User: The target is a DUF5615 domain-containing protein: MKVLLDENIDIRFRNAFDNTGHEVFTVRYMGWNGIKNGQLLRLMQQEAFDVLIAVDKNLPYQQNADTLPVSVLILDVRKNVLTQLQLFVPLILERLANDLPKEMATLRIA

The starting binder is a nanobody, numbered sequentially along its chain: QVQLQESGGGLVQAGGSLRLSCAASGNISSIYAVGWYRQAPGKEREFVAAIKRSRTPAYADSVKGRFTISRDNAKNTVYLQMNSLKPEDTAVYYCASGNGEYWGQGTQVTVSS

Co-folded model of the target and the binder:
């Protein structure tokens, strides 16, 4: 899958997906820093991205959930730091192995 | 249901090697990814490695080049080969299903200097 990591995610998180068979990009790499969420999702659709990975739980309220052009995975991290983000790698790989509906889903680690 | 059982932990000197196993049983057809995590006393749990059913691996930066994850789908077993072990690798190691639903009980790895 073609995956975008949202601007607030530590760019080093991409490294955990090296050689996993997914194309993972950051907002910084795309040159999309500071783009508002509605415009971001439209740009992702234009560039044929499959999924946005984000930590902002308020994203659906900003985007009007009835119009999602791509899949959105929200990581319910306790703290937005690399070691906490990395706990989600196996769960992300599981979700990316299956069809993703074009909707928001919140991922949690027990 | 799925059951995960770790084995292969123990005491080893720095620079040594250990091989951990995670045996899966039950309705395992629904498990696409298996992850290894570790937790040292007084520290938060951290990601170590993951492997998909296709045997494609993922690693934390701290273990790349030293640890190798592999999968024998015929035996429903995931292995973690840990080489060049350091005292900071001392932890309880857990395997878990990618969806976070099933966890092993953990196996202790202790690396002495």
């Amino acid at each position: 899958m073609k995956v975008l990591l949202d601007e607030n995610i530590d760019i080093r998180f991409r490294n955990a997906f090296d050689n996993t068979g997914h194309e993972v990009f950051t907002v910084r790499y795309m040159g999309w820093n500071g783009i508002k969420n509605g415009q971001l999702l439209r740009l992702m659709q234009q560039e044929a991205f499959d999924v946005l990975i984000a930590v902002d739980k308020n994203l659906p309220y900003q985007q009007n959930a009835d119009t999602l052009p791509v899949s959105v995975l929200i990581l319910d991290v306790r703290k937005n730091v690399l070691t906490q983000l990395q706990l989600f790698v196996p769960l992300i790989l599981e979700r990316l192995a299956n069809d993703l509906p074009k909707e928001m889903a919140t991922l949690r680690i027990a | 249901q799925v059951q995960l059982q770790e084995s292969g932990g123990g005491l080893v000197q720095a620079g040594g090697s250990l091989r951990l196993s995670c045996a899966a049983s039950g309705n395992i057809s629904s498990i696409y990814a298996v992850g290894w995590y570790r937790q040292a006393p007084g520290k938060e749990r951290e990601f170590v490695a993951a492997i998909k059913r296709s045997r494609t691996p993922a690693y934390a930066d701290s273990v790349k080049g030293r640890f190798t994850i592999s999968r024998d789908n015929a035996k429903n077993t995931v292995y973690l080969q840990m080489n060049s072990l350091k005292p900071e690798d001392t932890a309880v190691y857990y395997c878990a299903s990618g969806n976070g639903e099933y966890w092993g009980q953990g196996t202790q790895v202790t690396v002495s200097s």

Expert: Every structure and every effect on binding here is a computed prediction, not a measurement.

User: With the starting design as the reference, would glycine 100 to leucine in the binder's CDR3 raise or lower binding?

Expert: Lower it, the prediction says. Neither version settles into a reliable position on the target, so contacts cannot explain the drop. Gly100 stays.

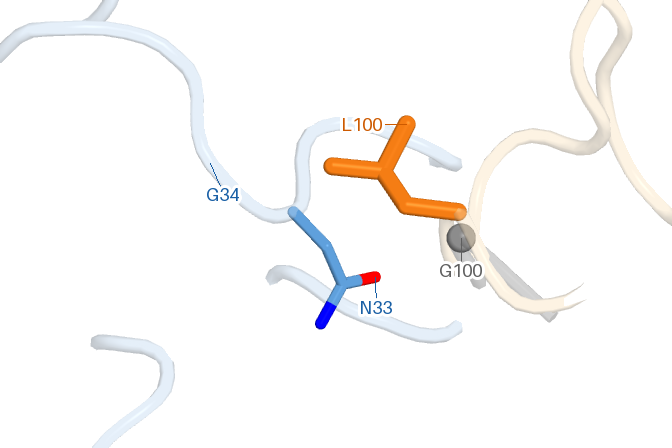
Glycine 100 to leucine near target Asn33 and Gly34, with the old binder overlaid on the new pose (old side chain gray, new one orange, target residues blue). In every panel, a dashed line is a polar contact in that particular model; only those that persist from model to model count as bonds in the text.

User: Would a mutant with lysine 52 to tyrosine, in CDR2, lose grip?

Expert: Yes, its predicted grip loosens. The binder's placement is again uncertain before and after, leaving no contacts to interpret. The reference is unchanged.

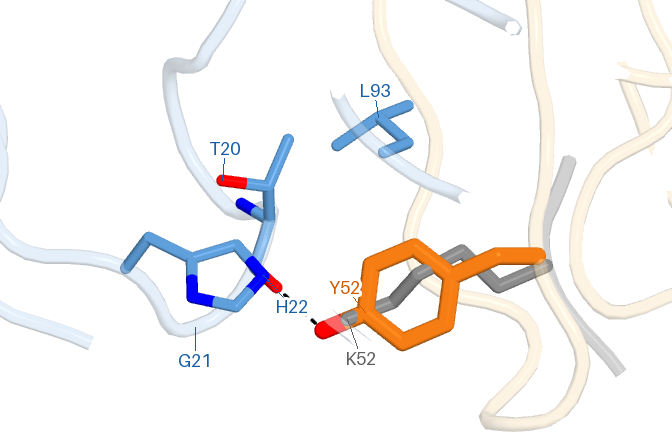
Lysine 52 to tyrosine, with target Thr20, Gly21, His22 and Leu93.

User: Does alanine 33 to valine, in CDR1, weaken or strengthen the grip?

Expert: It greatly strengthens the predicted grip. The binder now takes a defined position, with its Val33 resting against Pro90, Leu93 and Glu94 on a target helix. Valine's two extra methyl groups probably cover nonpolar surface that alanine is too short to reach. This mutant becomes the reference.

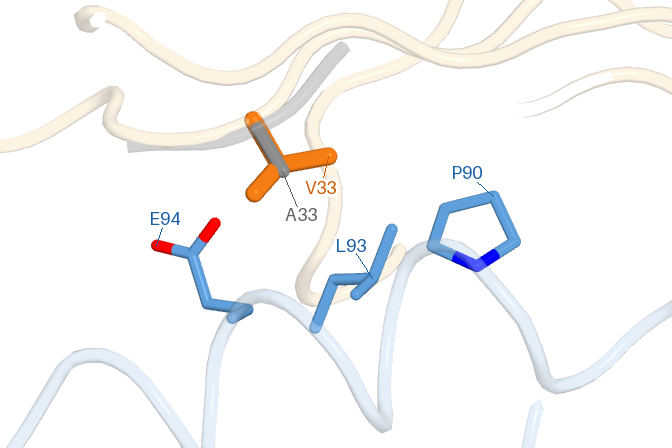
Alanine 33 to valine, with target Pro90, Leu93 and Glu94.

User: If lysine 52 to tyrosine goes into this new reference, is the complex more or less stable?

Expert: Much less stable, as modelled. Binder Lys52 donates a hydrogen bond to the backbone of target Thr20, whereas the mutant has no dependable binding mode. A rigid ring probably cannot stand in for a flexible chain tipped with an amine. Lys52 stays.

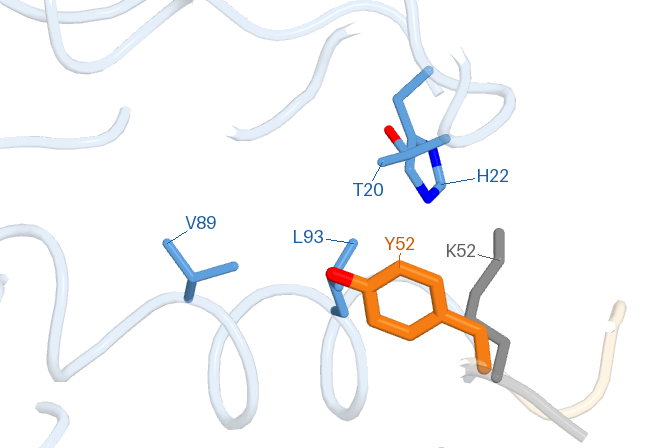
Lysine 52 to tyrosine, overlaid on the reference pose, with target Thr20, His22, Val89 and Leu93.

User: Good or bad for binding: alanine 50 to valine, in CDR2?

Expert: Very bad, by prediction. Binder Ala50 sits against target Pro90, and with valine the nanobody loses its defined placement. The methyl group may already fill the available room, so that a branched side chain pushes the surfaces apart. Ala50 is kept.

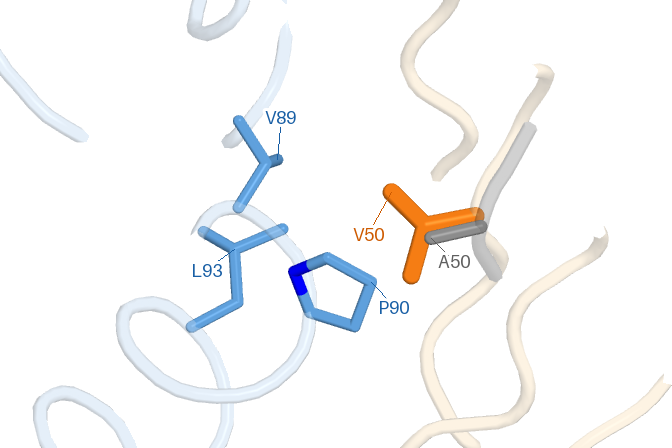
Alanine 50 to valine, with target Val89, Pro90 and Leu93.

User: Assess whether valine 33 to tyrosine damages binding.

Expert: It does; predicted binding suffers badly. Valine's fit against target Pro90, Leu93 and Glu94 gives way to an uncertain arrangement of the whole complex. Tyrosine is probably too large to sit so close to the helix, and Val33 remains.

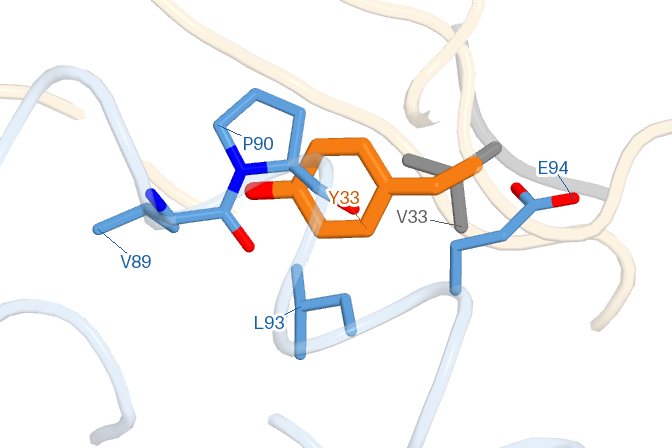
Valine 33 to tyrosine, overlaid on the reference pose, with target Val89, Pro90, Leu93 and Glu94.

User: Relative to the reference, would glycine 98 to leucine, in CDR3, raise or lower binding?

Expert: It is expected to lower it. Binder Gly98 forms a backbone-to-backbone hydrogen bond with target Leu91, while leucine loses that bond and only grazes target Glu94. Having no side chain may be what lets the two backbones meet. Gly98 stays.

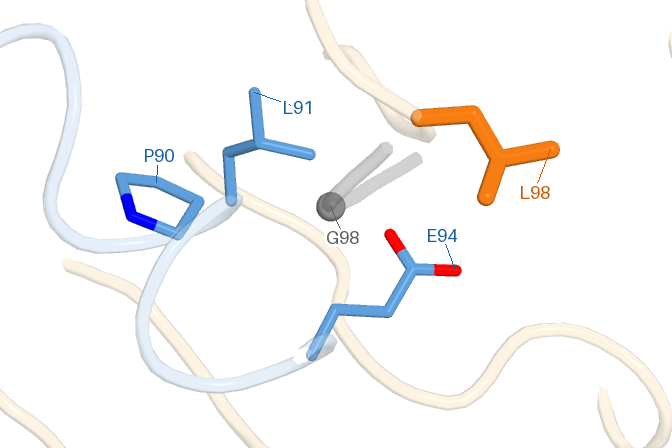
Glycine 98 to leucine, with target Pro90, Leu91 and Glu94.

User: Would the binder lose grip with tyrosine 59 to valine, in CDR2?

Expert: No, its modelled grip stays about the same. Either residue merely brushes target Ala16, which suggests that the aromatic ring contributes little at this edge of the interface. The substitution is not carried forward.

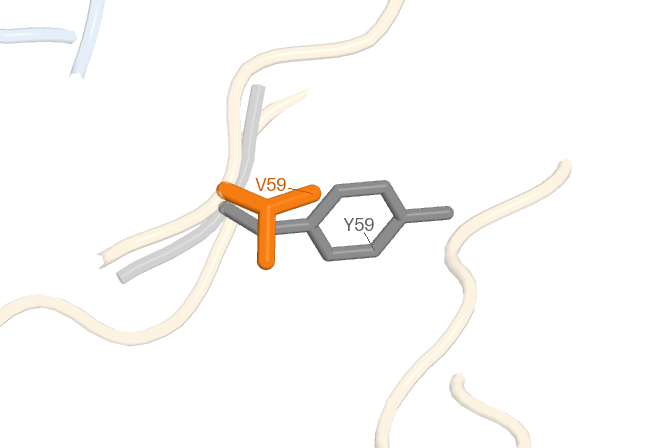
Tyrosine 59 to valine, with no target residue close enough to be drawn.

User: Does alanine 50 to asparagine weaken or strengthen the binder's grip?

Expert: It sharply weakens the computed grip. Alanine's contact with target Pro90 is replaced by a complex with no settled arrangement. Asparagine is polar and valine is nonpolar, yet both fare badly here, so their extra size is the likeliest shared cause. The reference keeps Ala50.

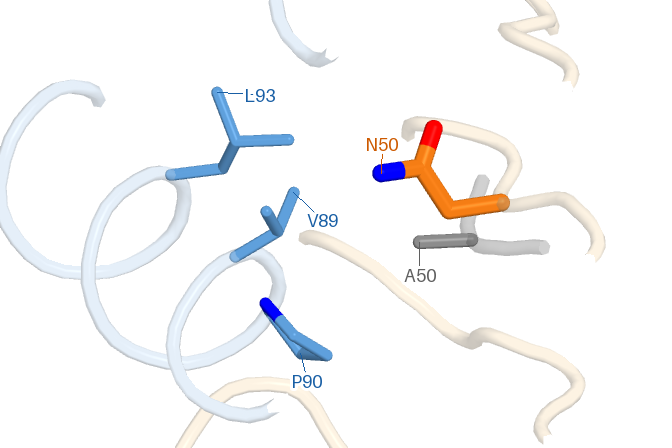
Alanine 50 to asparagine, with target Val89, Pro90 and Leu93.

User: With tyrosine 59 to arginine in the binder, would the complex be more or less stable?

Expert: About equally stable, by prediction. Arginine makes the same glancing contact with target Ala16 as tyrosine, and its positive charge finds no partner on the target. Elsewhere, binder Phe47 comes to rest on target Leu87, without a clear net benefit. The reference keeps Tyr59.

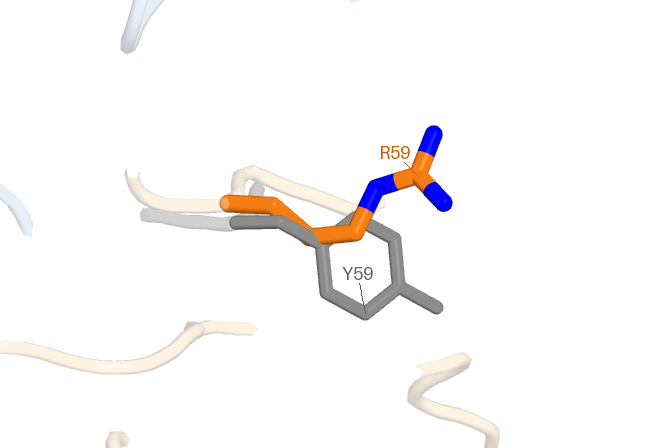
Tyrosine 59 to arginine, with no target residue close enough to be drawn.

User: Good or bad for binding: tyrosine 32 to phenylalanine, in CDR1?

Expert: Neither good nor bad, as modelled. Both rings lie against target Glu94, so the hydroxyl group that distinguishes tyrosine appears dispensable. Binder Lys52 gains a hydrogen bond to target His22, but the mutant as a whole is no better for it. Tyr32 stays in the reference.

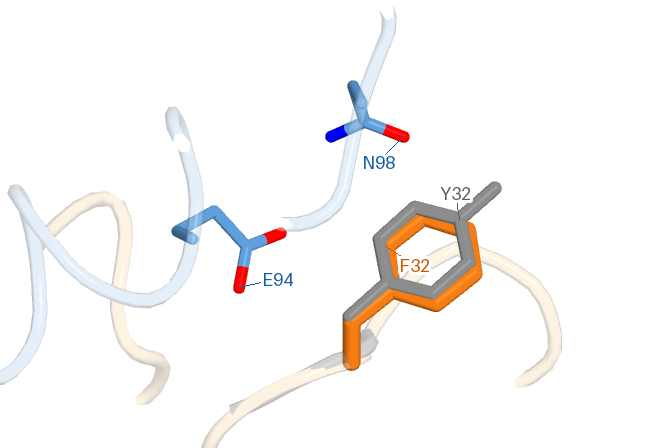
Tyrosine 32 to phenylalanine, with target Glu94 and Asn98.

User: Assess whether glycine 98 to tryptophan damages binding.

Expert: It does; binding is expected to suffer severely. Glycine allows the backbone hydrogen bond to target Leu91, whereas tryptophan leaves the nanobody without a reliable position. The loss is larger than with leucine, which fits the idea that the binder passes too close to the helix here to accommodate bulk. Gly98 is retained.

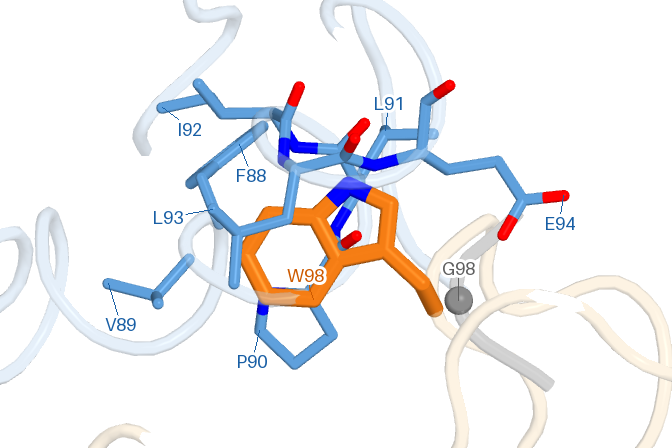
Glycine 98 to tryptophan, overlaid on the reference pose, with the target stretch from Phe88 to Glu94.

User: Would valine 33 to asparagine raise or lower binding relative to the reference?

Expert: Lower it by a wide margin, the prediction says. Binder Val33 nestles among target Pro90, Leu93 and Glu94, but the asparagine mutant finds no dependable placement. The two side chains are fairly close in size, so polarity is the more likely problem: an amide would have to shed water against a largely nonpolar patch. Val33 stays.

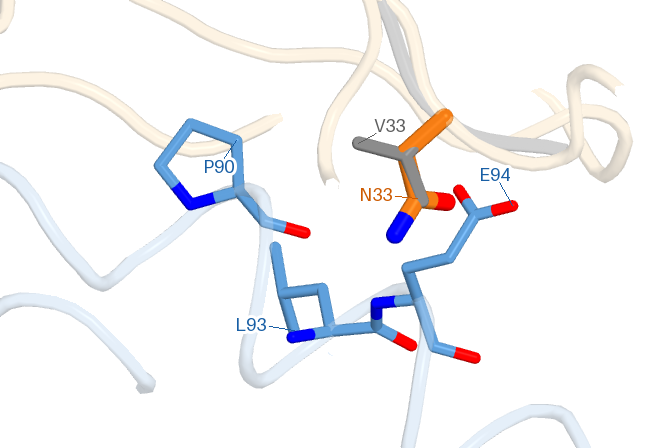
Valine 33 to asparagine, overlaid on the reference pose, with target Pro90, Leu93 and Glu94.

User: Would a mutant with proline 57 to valine, in CDR2, lose grip on the target?

Expert: Yes, its computed grip loosens. Binder Pro57 skims target Asn19 and Thr20, and valine does the same while also grazing Asp18. These light contacts do not explain the loss. Proline restricts the backbone, so it may help hold the binder loop in shape, and it is kept.

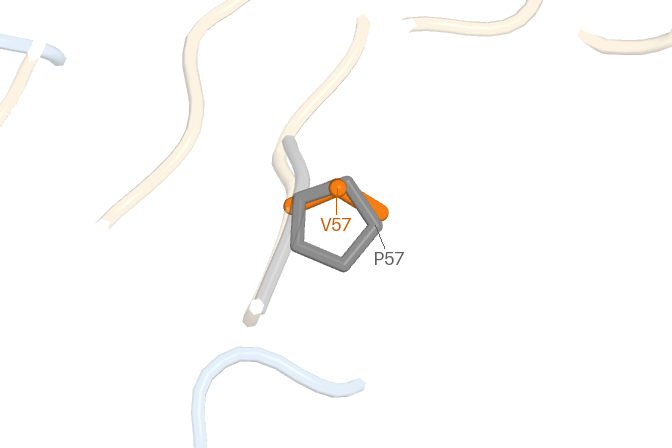
Proline 57 to valine, with no target residue close enough to be drawn.

User: Does valine 33 to tryptophan weaken or strengthen the binder's grip?

Expert: It greatly weakens the predicted grip. The defined position, with valine against target Pro90, Leu93 and Glu94, is lost. Tryptophan offers plenty of nonpolar surface, but like tyrosine it probably needs more room than this site has. The reference retains Val33.

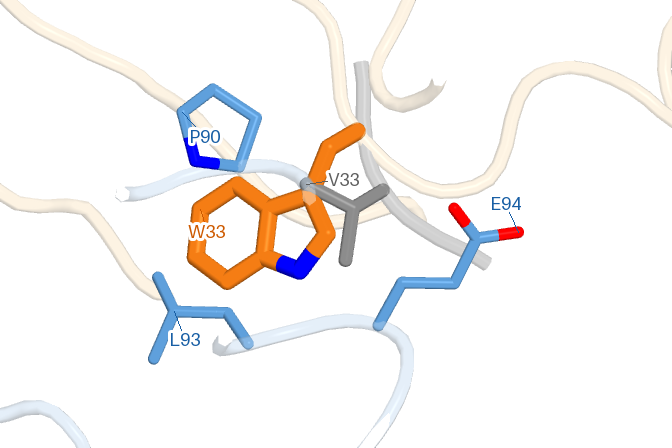
Valine 33 to tryptophan, with target Pro90, Leu93 and Glu94.

User: If threonine 56 to glycine goes into CDR2, is the complex more or less stable?

Expert: It is modelled as about equally stable. Binder Thr56 leans on target Thr20, while glycine makes only faint contact with Asn19 and Thr20. Removing the whole side chain costs little, which suggests that this contact is a minor part of the interface. The substitution is not adopted.

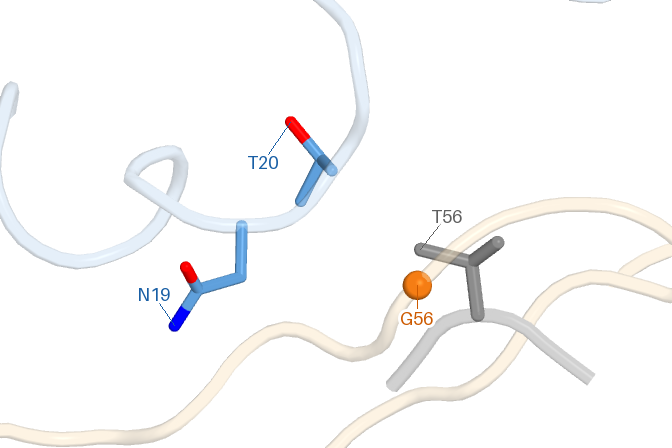
Threonine 56 to glycine, with target Asn19 and Thr20.

User: Good or bad for binding: glycine 35 to phenylalanine, in CDR1?

Expert: It is predicted to be very bad. Binder Gly35 only just reaches target Pro90, and with phenylalanine the complex has no well-defined arrangement. A light contact need not mean there is a cavity to fill, and the ring probably collides with the helix around Pro90. Gly35 remains.

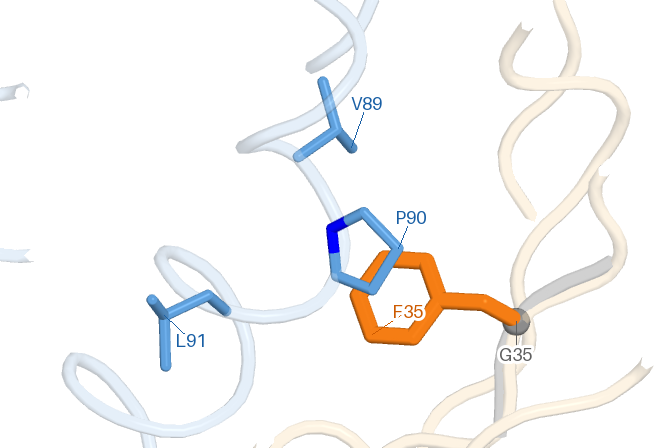
Glycine 35 to phenylalanine, overlaid on the reference pose, with target Val89, Pro90 and Leu91.

User: Assess whether lysine 52 to arginine damages binding.

Expert: It does; computed binding suffers heavily. Arginine keeps lysine's hydrogen bond to the backbone of target Thr20, adds one to His22, and lies against Thr20 and Leu93. Meanwhile, binder Thr56 shifts from target Thr20 to Asn19, resting on it and bonding to its backbone.

These contacts do not account for so large a loss. The broader tip of arginine may strain the local fit, as tyrosine's ring might, and positive charge alone is evidently not enough. Lys52 stays.

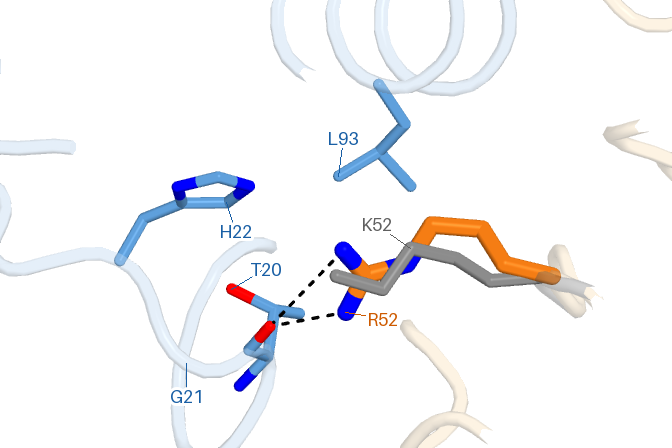
Lysine 52 to arginine, with target Thr20, Gly21, His22 and Leu93.

User: Relative to the reference, would tyrosine 32 to lysine raise or lower binding?

Expert: It is expected to raise it greatly. Where tyrosine simply lies against target Glu94, binder Lys32 forms a hydrogen bond to that residue through its own backbone. Its side chain runs along target Ala97 and Asn98, hydrogen bonding to the backbone of Ala97 and to Asn98. Elsewhere, binder Tyr37 and Trp103 settle against target Ile109, and Lys52 gains a hydrogen bond to target His22.

Ala97 lies at the end of the helix, where exposed backbone carbonyls tend to welcome a positive amine. Flexible lysine can probably reach this spot in a way that neither tyrosine nor phenylalanine can. This mutant becomes the reference.

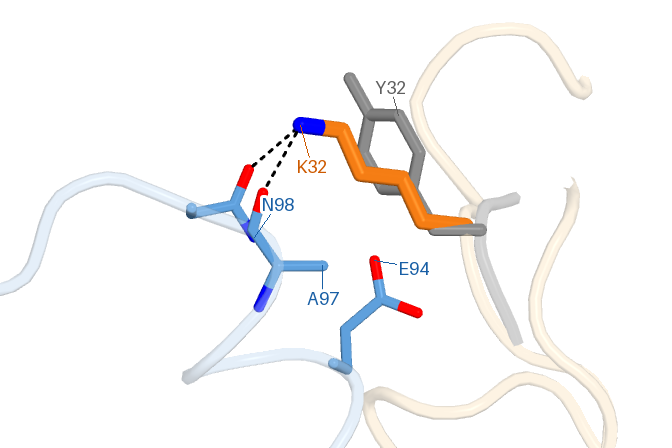
Tyrosine 32 to lysine, with target Glu94, Ala97 and Asn98.

User: Which design is best overall?

Expert: It is the mutant carrying alanine 33 to valine and tyrosine 32 to lysine. Its interface is modelled with confidence, and it is predicted to bind far better than the starting design.

Its sequence is: QVQLQESGGGLVQAGGSLRLSCAASGNISSIKVVGWYRQAPGKEREFVAAIKRSRTPAYADSVKGRFTISRDNAKNTVYLQMNSLKPEDTAVYYCASGNGEYWGQGTQVTVSS

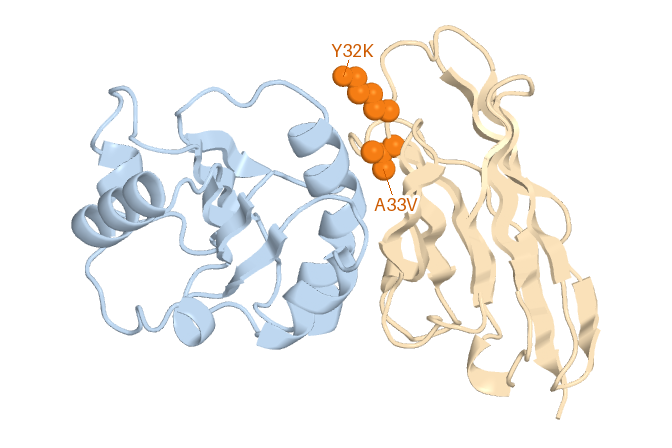
The whole final complex, with the target pale blue, the binder pale orange and the substituted side chains, Lys32 and Val33, as orange spheres.

User: What does this target want from a binder?

Expert: The predictions favor a close fit to the target helix that runs through Pro90, Leu93 and Glu94. Binder position 33 does best with a compact, branched, nonpolar side chain: valine suits it, while alanine seems too short, asparagine too polar, and tyrosine and tryptophan too large. Next to it, position 32 benefits from lysine, a long, flexible hydrogen bond donor that reaches target Ala97 and Asn98. Position 52 also favors lysine, which bonds to the target loop at Thr20 and His22, and tolerates neither tyrosine nor arginine.

The nanobody framework extends the modelled interface. Binder Tyr37, Phe47 and Trp103 together cover target Gln86, Leu87, Val89, Pro90 and Ile109, while binder Glu44 and Lys64 form salt bridges with target Arg78 and Asp18, respectively. No substitution tests these framework residues, so their individual importance is uncertain. Binder positions 56 and 59 accept the substitutions tried without a predicted gain.

The predictions argue against adding bulk where the binder comes closest to the helix. They favor keeping Gly35 and Ala50 small beside target Pro90, keeping Gly98 for its backbone bond to target Leu91, and leaving Pro57 in place in CDR2.